Student: The target is a VapC family toxin from a type II toxin-antitoxin system: MKTKRLLDSYAVLAYLNGEPAAEAVEQAMKDAEDSGSSLLMSEINIGEVYYILSRKRGPEKADYFFDTILKGLPIEGLPVDFSLILQASRLKAKYPLSYADCFAAAQAIRSEASILTGDPEFKAVEELVTIEWLA

The starting nanobody is: DVQLVESGGGLVQPGGSLRLSCAASGFTSGTPRMGWFRQAPGKEREFIGSILWFNGKAFYAVSEKGRFTISRDNSKNTLYLQMNSLRPEDTAVYYCAAGPPLSPGDDFDYWGQGTLVTVSS

Co-folded model of the target and the binder:
Amino acid sequence: MKTKRLLDSYAVLAYLNGEPAAEAVEQAMKDAEDSGSSLLMSEINIGEVYYILSRKRGPEKADYFFDTILKGLPIEGLPVDFSLILQASRLKAKYPLSYADCFAAAQAIRSEASILTGDPEFKAVEELVTIEWLA
Amino acid sequence: DVQLVESGGGLVQPGGSLRLSCAASGFTSGTPRMGWFRQAPGKEREFIGSILWFNGKAFYAVSEKGRFTISRDNSKNTLYLQMNSLRPEDTAVYYCAAGPPLSPGDDFDYWGQGTLVTVSS
């Protein structure tokens, strides 16, 4: 039985920009497609990728990511309900993570997924969720 | 060092078909997004479409209406552009490009030398 895997904004940005971690993210996406599944990602973190791209590269680039590239990737966006907001908020109160990273952690816990990331902030929640560290 | 080498251009009559190839080598990290562009004389370079290498998913410029098909052969590290129902306005130098997965234009880091396609009776 394959463990579910969740991407954060770090992982997706690494892939989109061709950063050193891109190869590991690409392999994870290929593995998901080969098994007929998808990698998971919170819609909060999809929005995070959008605004980072919009700020650094302009809104047309962010729109192209959201409207075109993302639809070609084996990534399932997970919606946010209020119970998830409370779960993420409890994590924010207890752990030194950004609020967006708390949503990634809360989604991963709910989904029984590991988090695929290179963002060192996730060290704070290693006791709660498995982290697959990107190079 | 990345190299992209296009081939398959030439003279073709209107209504004809042509397949362009782009042989790629030298990638050191991550399988890239590859794409096709063209530039007609006196015009700006025009995006045709691209493919995500790892899964072969292609996507095309909004103006493209299904006469062109992008594909790849992973075992040969070769990108293809199949062009059907060619028209004189398809006359251009065709370029293969490679780069990170995000959108066309300045996101493509590597370019081939181009191959000329002339559509003329």

Tutor: All structures and binding effects here are computed, not measured, and may be mistaken.

Student: Numbering each chain sequentially, the binder's CDR3 has Leu102 against target Leu16, Leu53, Arg57, Lys61 and Phe65, and Asp106 salt-bridged to Lys61. What's the verdict on Leu102→Gln with Asp106→Glu?

Tutor: Unfavourable, with much weaker predicted binding and no reliable pose. A polar amide probably suits that largely greasy patch poorly, though either substitution could be responsible.

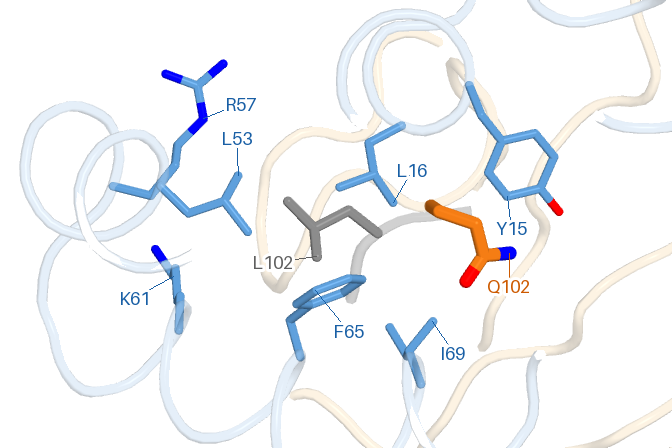
Leu102→Gln, old side chain gray and new orange, with target residues including Leu16, Leu53 and Phe65 in blue. In every panel, a dashed line is a polar contact in that particular model; some don't hold up in repeat predictions, and the text doesn't count them.

Student: CDR3's Pro104 rests on target Tyr64. Pro104→Glu: keep or toss?

Tutor: Either; predicted binding is about the same, so the incumbent stays. Glutamate still lies against Tyr64, suggesting proline's ring is dispensable. Binder Leu102 gains a backbone hydrogen bond to target Lys61 but leaves Arg57.

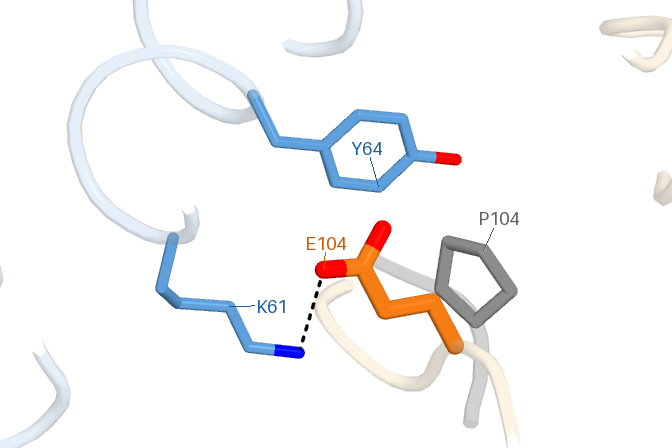
Pro104→Glu beside target Lys61 and Tyr64.

Student: CDR2's Phe54 nestles among target Glu26, Met29, Lys30, Leu73 and Pro74. Give me a call on Phe54→Trp: keep, cut, or indifferent?

Tutor: Cut; modelled binding worsens sharply, and the candidate has no convincing placement. The larger indole may not fit there.

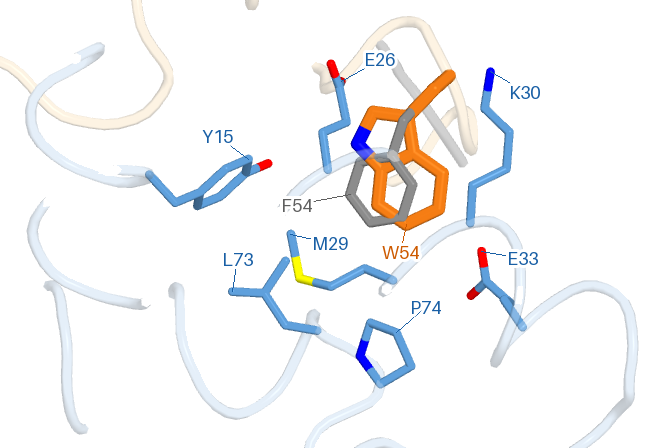
Phe54→Trp with target Met29, Lys30 and Leu73.

Student: In CDR3, Pro104 meets target Tyr64, while Asp107 forms salt bridges with target Arg57 and Lys61. Is Pro104→Ala with Asp107→Gly a gain or a loss?

Tutor: A predicted loss. Alanine only grazes Arg57 and glycine holds no lasting contact, although binder Ser29 gains a hydrogen bond to target Glu23. Losing the charge pairing is a plausible cause.

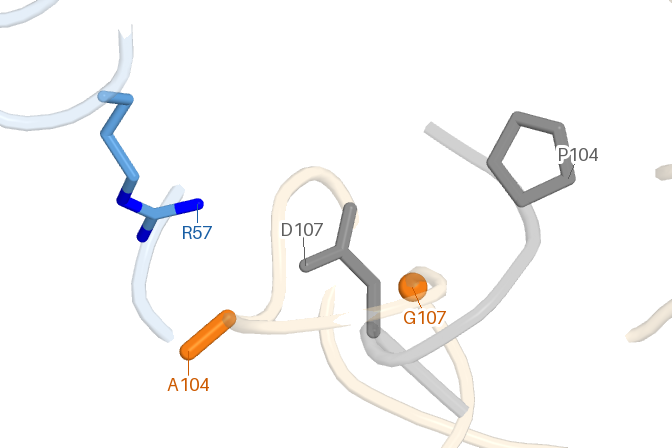
Pro104→Ala and Asp107→Gly near target Arg57, with the old binder laid onto the new pose.

Student: CDR1's Thr31 hydrogen-bonds to target Glu26. If Thr31→Lys were made, would binding suffer?

Tutor: No, it's expected to hold steady, and the incumbent remains. Lysine finds no stable partner, while binder Phe59 picks up target Gly72. That hydrogen bond seems expendable.

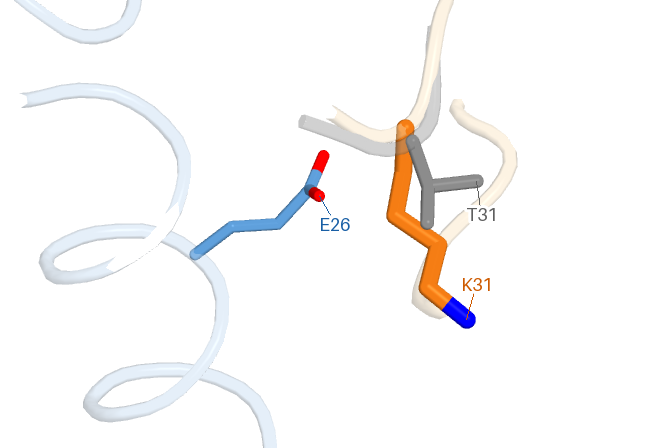
Thr31→Lys with target Glu26.

Student: CDR2's Leu52 brushes target Tyr15, Gly72 and Leu73; CDR3's Pro100 sits against target Asn17. How would Leu52→Lys with Pro100→Val change the interaction?

Tutor: It's predicted to weaken greatly, leaving no trustworthy pose. Charge near nonpolar surface, or a loop missing proline's rigidity, could explain it.

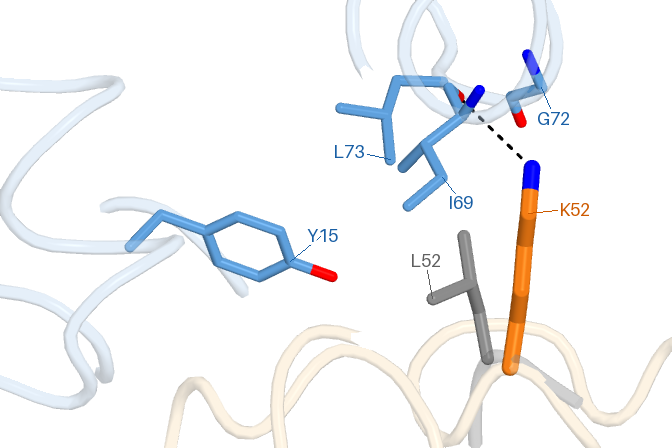
Leu52→Lys with target Tyr15, Gly72 and Leu73.

Student: CDR3's Pro101 contacts target Tyr15 and Leu16, and Pro104 contacts target Tyr64. What's the verdict on Pro101→Val with Pro104→Tyr?

Tutor: Favourable: predicted binding improves, making this candidate the incumbent. Valine keeps the same partners, and tyrosine spans target Lys61 and Tyr64. Binder Phe59 reaches target Gly72, while Leu102 trades packing against target Arg57 and Lys61 for a backbone hydrogen bond to Lys61. Broader coverage of the helix may help, but neither substitution is isolated.

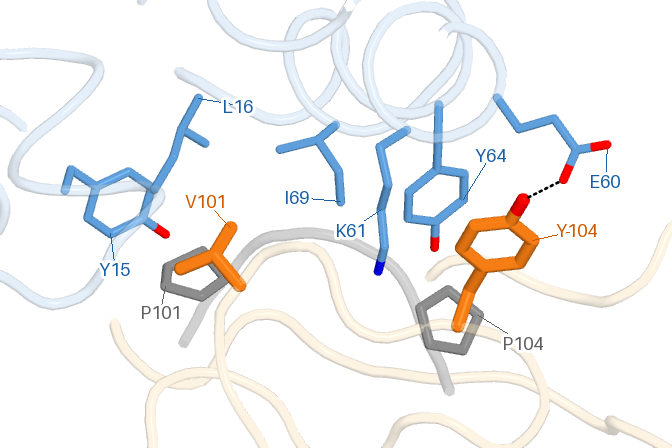
Pro101→Val and Pro104→Tyr with target Tyr15, Leu16, Lys61 and Tyr64.

Student: Binder Phe54 now touches target Tyr15, Glu26, Met29, Lys30 and Leu73; Leu102's side chain meets target Leu16, Leu53, Phe65 and Ile69. Phe54→Val with Leu102→Gly: keep or toss?

Tutor: Toss; computed binding is far worse, with no dependable pose. Shrinking both probably strips away much of the buried hydrophobic surface.

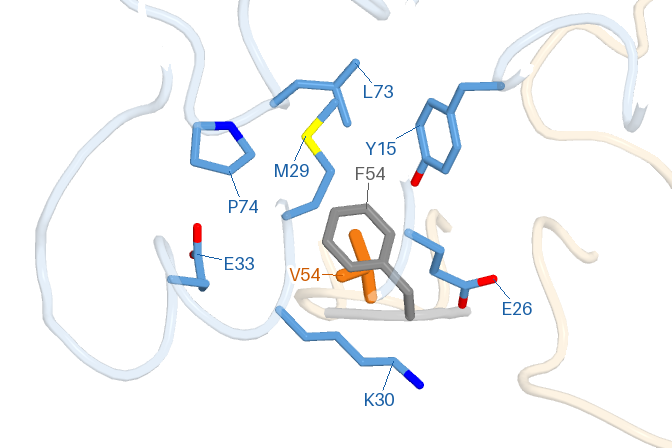
Phe54→Val with target Tyr15, Met29 and Leu73.

Student: Binder Leu52 skims target Tyr15, Ile69, Gly72 and Leu73, and CDR2's Lys57 leans on Gly72. Your call on Leu52→Ser with Lys57→His?

Tutor: Cut; predicted binding falls steeply, and the placement is uncertain. Such light contacts hardly explain that; perhaps leucine supports CDR2's shape.

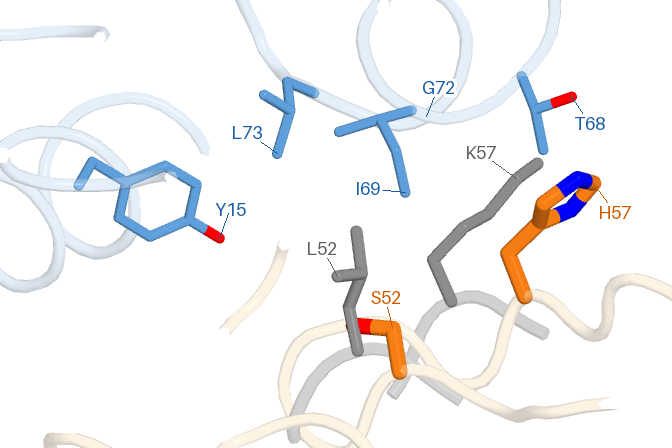
Leu52→Ser and Lys57→His with target Ile69, Gly72 and Leu73.

Student: CDR2's Asn55 hydrogen-bonds to target Glu33 and the backbone of Gly72; CDR3's Ser103 grazes target Lys61 and Tyr64. Is Asn55→Arg with Ser103→Gln a gain or a loss?

Tutor: Seemingly a large loss, with no credible complex predicted. Arginine complements Glu33's charge, but may be too long to reproduce asparagine's bonds. Glutamine could also contribute.

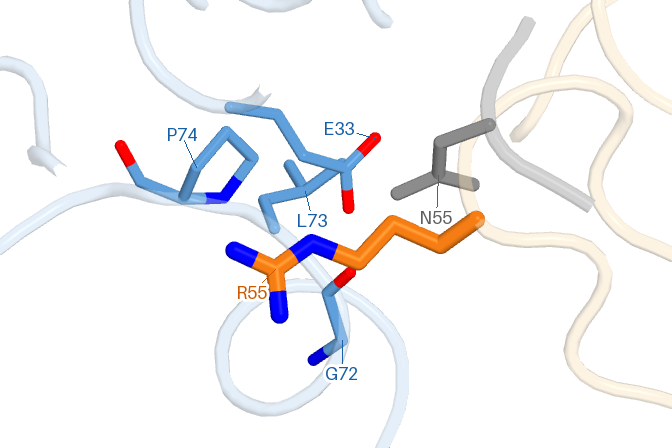
Asn55→Arg with target Glu33 and Gly72.

Student: Binder Leu52 still skims the target around Leu73, and Ser103 around Lys61. With Leu52→Asn and Ser103→Glu, would binding suffer?

Tutor: Yes, severely in the prediction, and no clear pose emerges. Every polar replacement of Leu52 so far accompanies a collapse, suggesting a hydrophobic role, though always alongside another substitution.

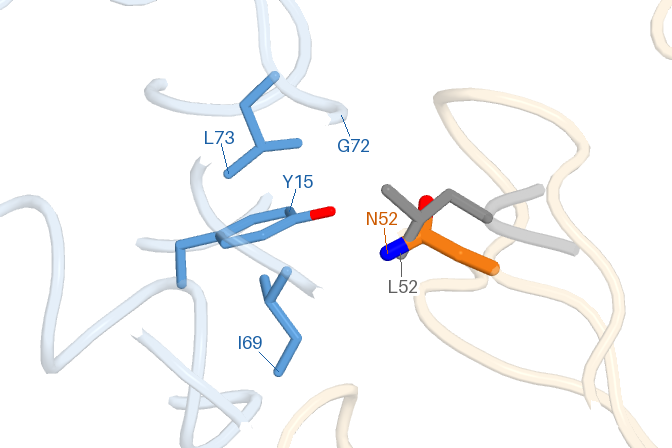
Leu52→Asn with target Tyr15, Ile69 and Leu73.

Student: Binder Phe54 stretches from target Glu26, Met29 and Lys30 to Tyr15 and Leu73; Tyr104 covers target Lys61 and Tyr64. How would Phe54→Leu with Tyr104→Leu change the interaction?

Tutor: It's expected to weaken. Leu54 loses Tyr15 and Leu73, although Leu104 adds target Glu60 and binder Val101 adds target Ile69. Leucine's shorter reach at 54 is a likely cause.

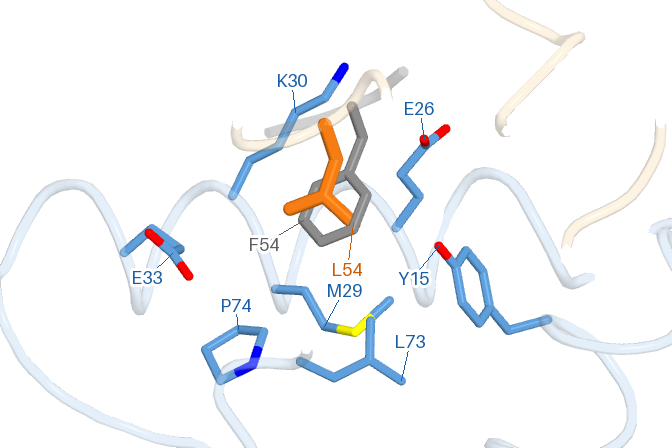
Phe54→Leu with target Tyr15, Glu26, Met29 and Leu73.

Student: CDR1's Arg33 lies against target Tyr64 and hydrogen-bonds to it. What's the verdict on Arg33→Lys?

Tutor: Favourable: modelled binding improves, and this becomes the incumbent. Lysine keeps the hydrogen bond without the packing, and target Ile69 passes from binder Leu102 to Val101. The contacts don't clearly explain the gain; a slimmer side chain may let CDR3 settle.

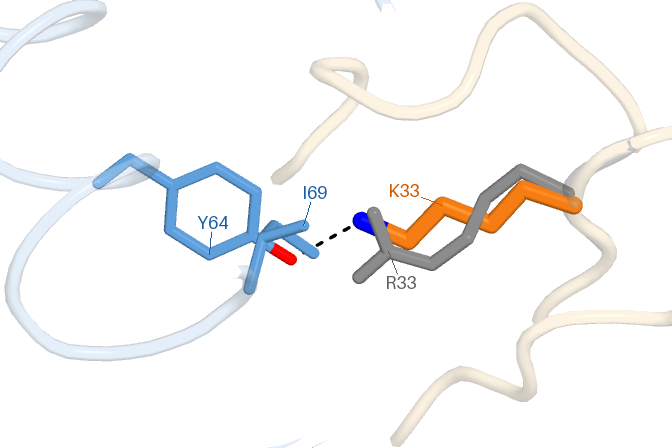
Arg33→Lys with target Tyr64 and Ile69.

Student: Binder Tyr104 lies on target Lys61 and Tyr64, and binder Asp107 pairs with Lys61. Tyr104→Glu with Asp107→Glu: keep or toss?

Tutor: Keep; predicted binding improves, giving a new incumbent. Both glutamates form salt bridges with Lys61, Glu104 retains Tyr64, and binder Leu102 now presses against both target residues. Added charge pairing probably helps, but Glu104 alone is neutral in the starting design, so Glu107 or the intervening substitutions may matter.

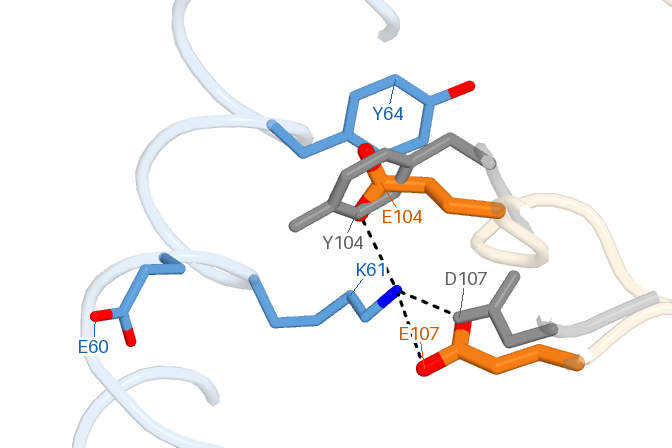
Tyr104→Glu and Asp107→Glu with target Glu60, Lys61 and Tyr64.

Student: CDR2's Ser50 just reaches target Tyr64, and CDR3's Val101 contacts target Tyr15, Leu16 and Ile69. Give me a call on Ser50→Gly with Val101→Thr.

Tutor: Cut; computed binding worsens greatly. Glycine has no persistent contact, while threonine keeps valine's partners and even hydrogen-bonds to Tyr15, so contacts alone don't explain it. Burying a hydroxyl may cost more than that bond repays, or glycine may loosen CDR2.

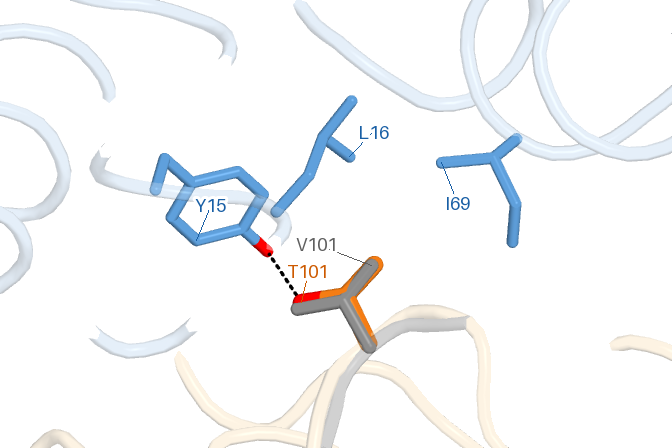
Val101→Thr with target Tyr15, Leu16 and Ile69.

Student: Which design comes out best?

Tutor: The one carrying Arg33→Lys, Pro101→Val, Pro104→Glu and Asp107→Glu, with a confidently modelled interface and far better predicted binding than the start: DVQLVESGGGLVQPGGSLRLSCAASGFTSGTPKMGWFRQAPGKEREFIGSILWFNGKAFYAVSEKGRFTISRDNSKNTLYLQMNSLRPEDTAVYYCAAGPVLSEGDEFDYWGQGTLVTVSS

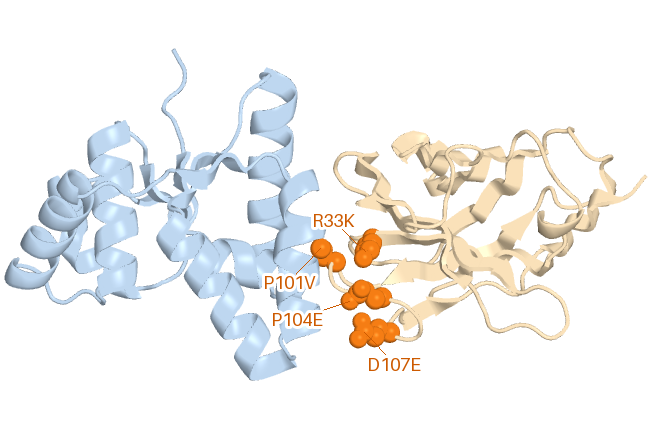
The final complex, target pale blue and binder pale orange, with side chains that differ from the start as orange spheres.

Student: What does this target want from a binder?

Tutor: The predictions favour hydrophobic anchors of fitting size: Phe54 between target Tyr15, Met29 and Leu73, Val101 against target Tyr15, Leu16 and Ile69, and Leu102 against target Leu16, Leu53 and Phe65. Around these, they favour Asn55 bonding to target Glu33 and Gly72, Lys33 bonding to target Tyr64, and glutamates at 104 and 107 facing target Lys61.

They disfavour tryptophan at binder position 54. Less certainly, because the evidence comes from paired substitutions, they argue against shrinking 54 or 102, making 52, 101 or 102 polar, lengthening 55 or 103, and removing the acid at 107.